# Designing a minibinder against a Prochlorococcus putative uracil phosphoribosyltransferase

An exposed strand offers backbone hydrogen bonds, but a partner must also accommodate the nonpolar, polar and charged side chains around it. That is the problem posed by this site on a putative uracil phosphoribosyltransferase from Prochlorococcus. All structures and binding effects here are computed; none is measured.

Target sequence: MAMSLKVIVPPHPLIKHWLSILREENTPNILYSTGYEQLGKWLTYEALRDWLPYKKETINTNNGKAEGFFINNDYPIKVIAQMPEGLSLWYGAKEVIPNTTLYLGELPTKIDDNVGVILYSEQIKMKSNPIETLINLKRLGVESNRILLITSICSNKGLNEIAKIFPQQMIYTSCIDEEEDKSNLLKPGIGEPLLRLSTIFSVKN

Starting binder: GRRTYVLAAKGEDEEGRLVVLYPQVEAEDDELPEVDLDEYPGYRGVTVYRDDDDDEPVPVRVRSDDDDDDDDD

The predicted pose of the binder on its target:
Amino acid sequence: MAMSLKVIVPPHPLIKHWLSILREENTPNILYSTGYEQLGKWLTYEALRDWLPYKKETINTNNGKAEGFFINNDYPIKVIAQMPEGLSLWYGAKEVIPNTTLYLGELPTKIDDNVGVILYSEQIKMKSNPIETLINLKRLGVESNRILLITSICSNKGLNEIAKIFPQQMIYTSCIDEEEDKSNLLKPGIGEPLLRLSTIFSVKN
Amino acid sequence: GRRTYVLAAKGEDEEGRLVVLYPQVEAEDDELPEVDLDEYPGYRGVTVYRDDDDDEPVPVRVRSDDDDDDDDD
């Protein structure tokens, strides 16, 4: 394998559908939240195809023997979700991933050598991206080949920043948006998730 | 000195997924980066970016099996 960052954009029509819902400026907040969760679900489904360890066993059926395929629990999975985007992706993803341990924002103090990590991150942009979390995972002994990074959308500039530091990282995303604006929002982007995911908060006067 | 460039080599896998590789290449300050397309089989487009804040693609020298070293990007 060449030493390069690998970014996979699945062509699945459900991923394209929910991305479009997130892009539409008039999408109500409840539907935007649903769309973010659905995006997490289908991106995870696609990513696990290549990443999820399994084992084969002979099983007994009502009508003879068959070969079974089971998730290999000798390789546990820990999930790290960055707030708020990563948590929104995880809410959909938890419907398709077998039992995992969830960590919100903070890393566990120790990660064993046989553990795979799924990181649900913020959007990958030049000045806002998961590089610090990836550095901290490396300090805990988790190399890029054990990390599955899932994010809603990315920019080329943001991906270039990750490539400089983690040239072996694999990333799944719904789209690569080519440009960032003056405010570091992706173009066309999906707006500001902090605003579009949130309900109106009352401020006590 | 030497300068690092990040490529965005775009292609599709057998299932139609867009796959983008972001490899790094180095070139001397007074030379164009060189890209060997044989290292990226199945990729149809290669765009090169400097590692600074410039958004514009950088011209590259493309290595070819058929001809010598006169080709420009």

The 73-residue binder lays its second strand along the target's, pairing the backbones of Leu18, Val20 and Tyr22 with target Val9, Val7 and Leu5. Each variant is compared with the template, the best design so far. Residues belong to the binder unless marked as the target's.

## p.Gly16Leu/p.Arg17Gln/p.Tyr49Leu/p.Asp53Met

Is this variant favourable or unfavourable for binding?

Prediction: Unfavourable. In the template, Arg17 on strand 2 lies against target Ile8, Pro10 and Pro11 and forms a salt bridge with target Asp50, despite nearby target Arg49. Neutral glutamine cannot make that bridge, a possible cost. The other mutated positions only graze the target. The variant has no reliable placement, so its contacts are unknown.

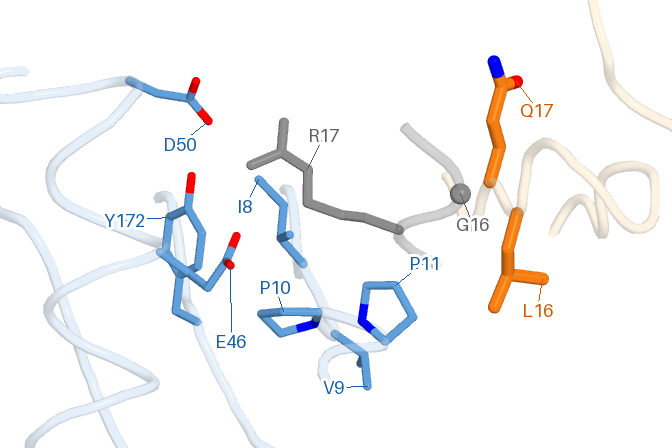
p.Arg17Gln/p.Gly16Leu overlaid on the template's pose near target Pro11 and Asp50, with old side chains gray, new ones orange and target residues blue. Here and below, any dashes link polar atoms that lie close in one sampled model; a bond that most other predictions lack is treated as absent in the text.

## p.Val6Ala/p.Glu15Thr/p.Arg17Met/p.Asp55Ala

Do these mutations reduce the binder's affinity for the target?

Prediction: Yes, affinity seems to decrease. Glu15, Arg17 and Asp55 lose the charges that pair with target Arg49, Asp50 and Lys157, while alanine offers target Asn160 less surface than Val6. No dependable complex emerges to show which loss matters.

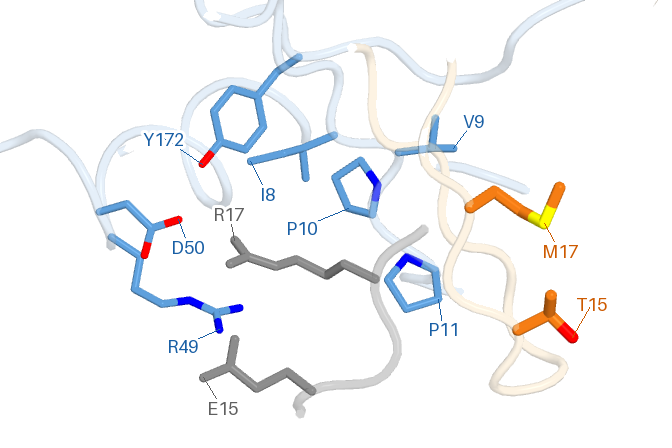
p.Arg17Met/p.Glu15Thr overlaid on the template's pose near target Arg49 and Asp50.

## p.Gly16Tyr/p.Leu18Ile/p.Tyr49Lys/p.Asp53Tyr

Before I put this variant on the order sheet, does it hurt binding?

Prediction: Yes, binding suffers. Leu18 both pairs with and rests against target Val9. Isoleucine branches closer to the backbone and may fit differently, while tyrosine at 16 adds bulk near target Pro11. With the binder's position uncertain, these remain guesses.

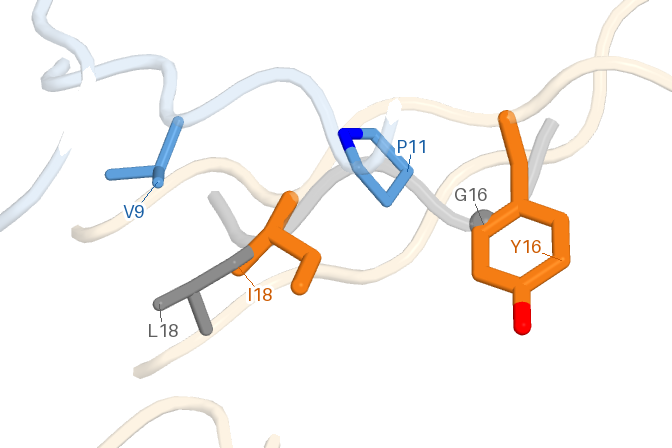
p.Leu18Ile/p.Gly16Tyr beside target Val9 and Pro11.

## p.Glu15Asp/p.Tyr22Arg

Is this pair favourable or unfavourable for binding?

Prediction: Unfavourable. Tyr22 covers target Leu5, Val7 and Leu159 and hydrogen-bonds to target Asn156. Charged arginine probably suits that nonpolar patch poorly, and the shorter Asp15 may struggle to reach target Arg49. Neither idea can be checked without a trustworthy pose.

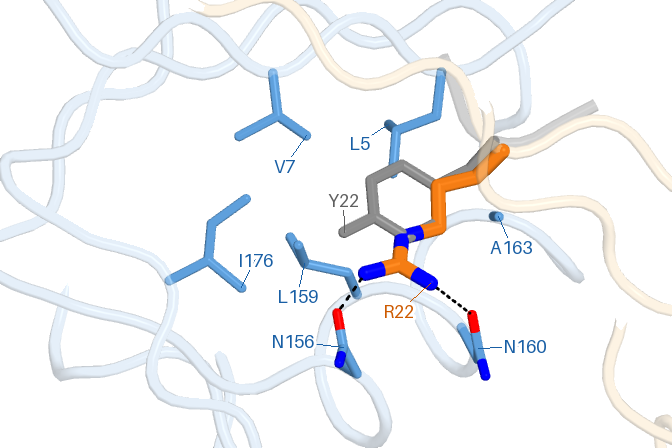
p.Tyr22Arg among target Leu5, Val7, Asn156 and Leu159.

## p.Leu18Met/p.Gln24Lys/p.Tyr49Gln/p.Asp55Ile

Does this combination reduce affinity?

Prediction: Yes, affinity seems to fall. Isoleucine cannot reproduce the salt bridge from Asp55 to target Lys157. Lysine replaces Gln24, which hydrogen-bonds to the backbone of target Ala163, and might be repelled by target Lys164. The bound arrangement is unresolved, including how flexible Met18 meets target Val9.

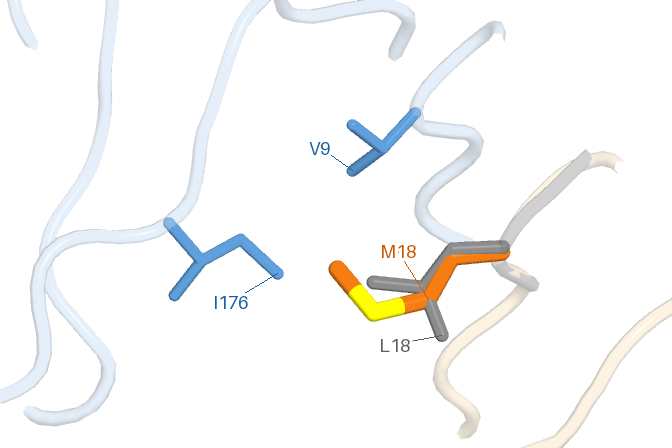
p.Leu18Met near target Val9 and Ile176.

## p.Glu15Ile/p.Leu21Gly/p.Gln24His

Before I order these mutations, do they hurt binding?

Prediction: Yes, binding suffers. Glycine removes the Leu21 side chain that leans on target Lys6 and may loosen the pairing strand. Ile15 cannot form a salt bridge with target Arg49, and His24 changes the hydrogen-bonding group near target Ala163. The variant cannot be placed with confidence.

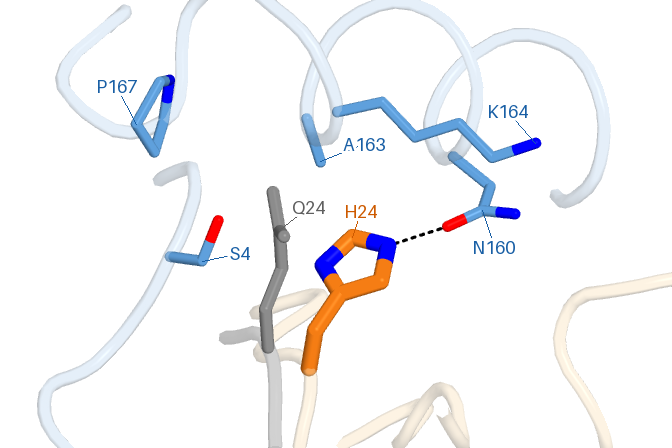
p.Gln24His near target Ala163 and Lys164.

## p.Tyr22Ile/p.Tyr49Thr

Is replacing these tyrosines favourable or unfavourable for binding?

Prediction: Unfavourable. Isoleucine keeps position 22 nonpolar but lacks both the broad ring and a hydroxyl to offer target Asn156. Tyr49, on strand 4, only brushes the target but could support the binder's fold. No convincing complex separates these possibilities.

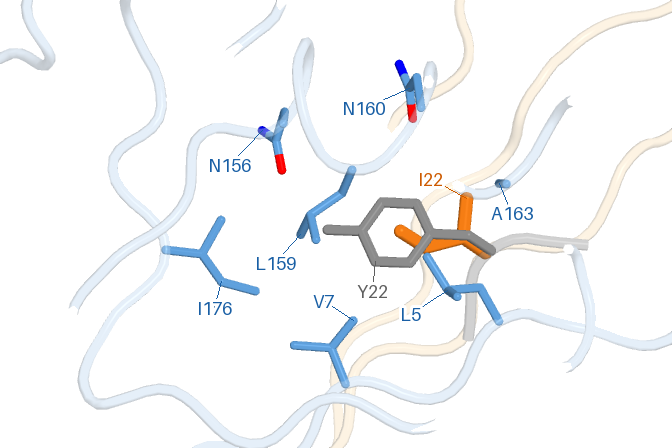
p.Tyr22Ile among target Leu5, Val7, Asn156 and Leu159.

## p.Arg17Met/p.Tyr22Phe/p.Pro23Leu/p.Asp51Gln

Does this variant have reduced affinity?

Prediction: Yes, affinity seems to drop. Phenylalanine keeps the ring at 22 without its hydroxyl, and methionine removes the charge at 17. Pro23 and Asp51, which touch target Ser4 and Lys164 respectively, change too. The new contacts are undetermined, and no single mutation can be blamed.

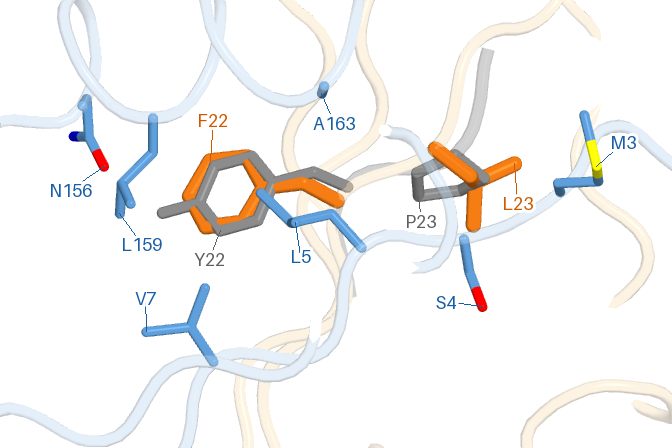
p.Tyr22Phe/p.Pro23Leu near target Ser4, Leu5 and Asn156.

## p.Arg17Val/p.Tyr22Gln/p.Tyr49Leu/p.Asp51Ala

Before this set goes on the order sheet, does it hurt binding?

Prediction: Yes, binding suffers. Valine has neither the reach nor the charge of Arg17 for target Asp50, and glutamine puts a polar amide where Tyr22 covers nonpolar target residues. Both are plausible costs, although no reliable binding geometry is found.

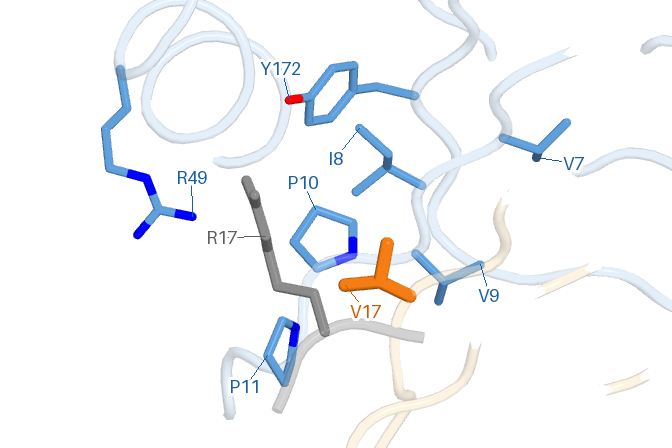
p.Arg17Val near target Ile8, Pro10 and Pro11.

## p.Pro23Lys/p.Gln24Glu

Are these new charges favourable or unfavourable for binding?

Prediction: Unfavourable. Pro23 sits against target Ser4, and Gln24 probably donates its hydrogen bond to the backbone of target Ala163. Charged glutamate cannot donate, and either new charge may be costly to shield from water. The pose is uncertain, and the starting binder remains the template.

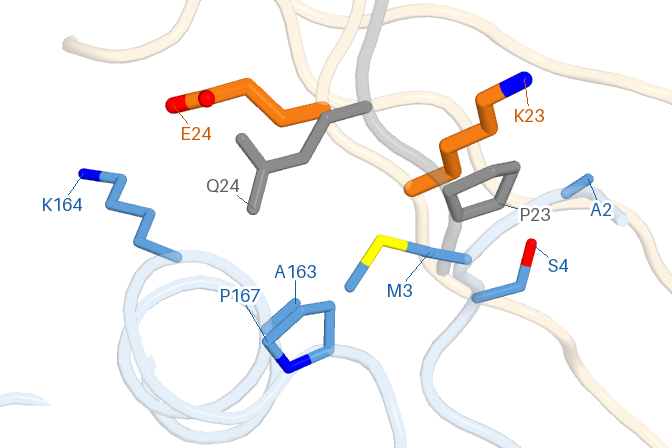
p.Pro23Lys/p.Gln24Glu near target Ser4, Ala163 and Lys164.

## p.Glu15Leu/p.Pro23Val/p.Gln24Leu/p.Glu34Thr

Do these mutations reduce affinity?

Prediction: No, affinity seems to increase. Leu15 trades a salt bridge for packing against target Arg49, and Leu24 trades a hydrogen bond for packing against target Ala163 and Lys164. The carbon-rich stems of arginine and lysine may suit these nonpolar partners. Strand-friendly Val23 keeps the contact with target Ser4, which Leu21 now also reaches; Thr34 makes no lasting target contact. All four mutations enter the template, their contributions unseparated.

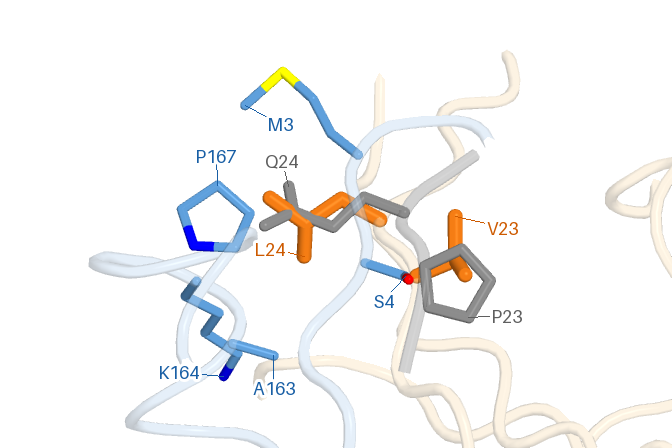
p.Gln24Leu/p.Pro23Val near target Ser4, Ala163 and Lys164.

## p.Gly16Leu/p.Val20Tyr

Before I order this pair, does it hurt binding?

Prediction: Yes, binding suffers. Tyr20 keeps valine's backbone bond to target Val7 and packing with target Ile176, and adds target Val9. Leu16, like glycine, only skims target Pro11. Elsewhere, Tyr49 gains contact with target Asn160, but Lys10 loses its salt bridge to target Glu178, which may outweigh the extra packing.

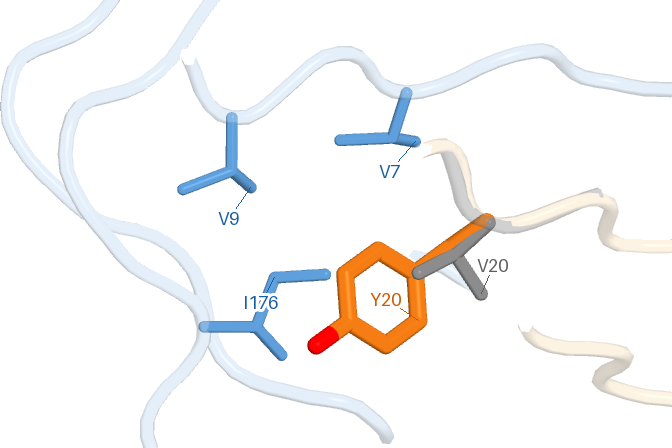
p.Val20Tyr beside target Val7, Val9 and Ile176.

## p.Ala8Ile/p.Asp54Leu

Is this pair favourable or unfavourable for binding?

Prediction: Strongly favourable. Loop residue Asp54 hardly reaches target Lys157, whereas Leu54 settles against Asn156, Lys157 and Asn160 on a target helix, plausibly burying more surface. Ile8, on strand 1, gains a light touch on target Asn156.

Tyr22 adds packing with target Asn156 and Asp51 a backbone hydrogen bond to target Asn160, while Val6 and Asp55 lose packing with target Lys164 and Lys157, respectively. Both mutations enter the template, and neither is tested alone.

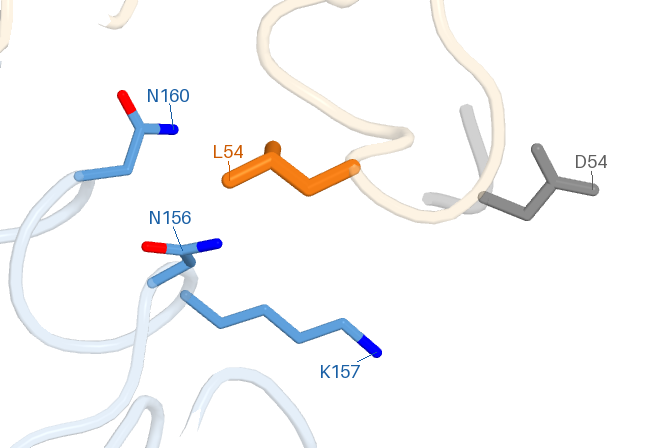
p.Asp54Leu against target Asn156, Lys157 and Asn160, with the old binder overlaid on the new pose.

## p.Val6Leu/p.Lys10Arg/p.Gly45Ser

Does this combination reduce affinity?

Prediction: No, affinity seems to rise. On strand 1, Leu6 retains the contact with target Asn160 and Arg10 the salt bridge to target Glu178. Ser45, on strand 4, has no persistent target partner. Tyr22 gains target Ile176 while Leu54 loses target Asn160, so the contacts do not clearly explain the gain. All three mutations are carried forward.

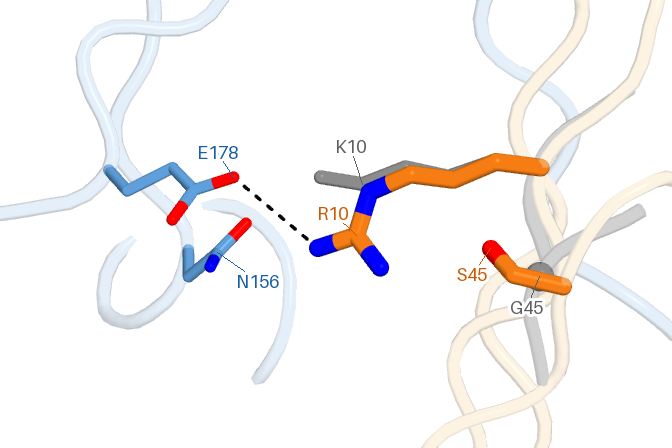
p.Lys10Arg/p.Gly45Ser with target Asn156 and Glu178.

## p.Leu21Pro/p.Tyr22Phe/p.Glu39Arg

Before I add this variant to the order, does it hurt binding?

Prediction: Yes, binding suffers. Leu21's packing with target Ser4 and Lys6 fades to glancing contact, and proline may distort the strand. Phe22 keeps the backbone pairing but loses the hydrogen bond to target Asn156 and contact with target Ile176. New packing by Arg39, Ile8 and Leu54, on target Met1, Asn156 and Asn160 respectively, apparently fails to compensate. The template stays.

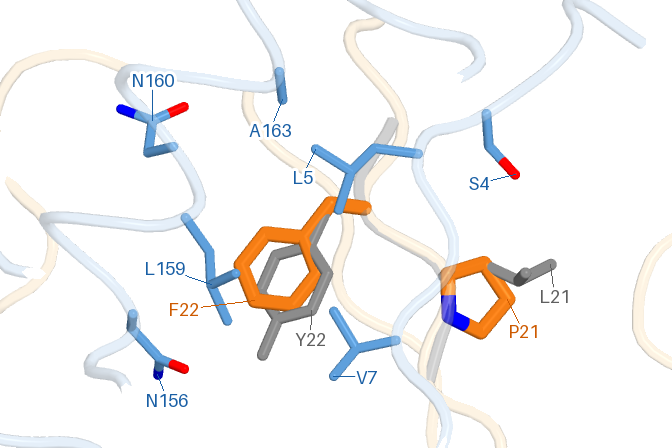
p.Tyr22Phe/p.Leu21Pro near target Ser4, Leu5 and Asn156.

## What this target wants from a binder

The best design carries p.Val6Leu/p.Ala8Ile/p.Lys10Arg/p.Glu15Leu/p.Pro23Val/p.Gln24Leu/p.Glu34Thr/p.Gly45Ser/p.Asp54Leu. It has a confidently modelled interface and is predicted to bind far better than the start.

Final binder: GRRTYLLIARGEDELGRLVVLYVLVEAEDDELPTVDLDEYPGYRSVTVYRDDDLDEPVPVRVRSDDDDDDDDD

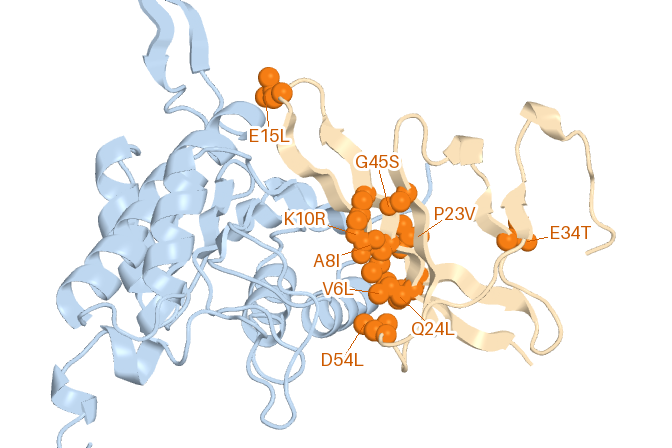
The final complex, with the target pale blue, the binder pale orange and side chains that differ from the start as orange spheres.

The predictions favour an intact pairing strand through Leu18, Val20 and Tyr22, with nonpolar side chains at 19, 21 and 23 against target Lys6 and Ser4. They favour keeping Tyr22, with its ring and hydroxyl, and a long, positive Arg17 for target Asp50, although both are only ever replaced alongside other mutations.

Around that strand, the preferred designs put leucine at 6, 15, 24 and 54 against polar or charged target side chains, keep a positive residue at 10 for target Glu178, and retain Asp51 beside the target helix. The combinations predicted to weaken binding suggest avoiding glycine or proline at 21, bulky residues at 16 and 20, and charges at 23 and 24.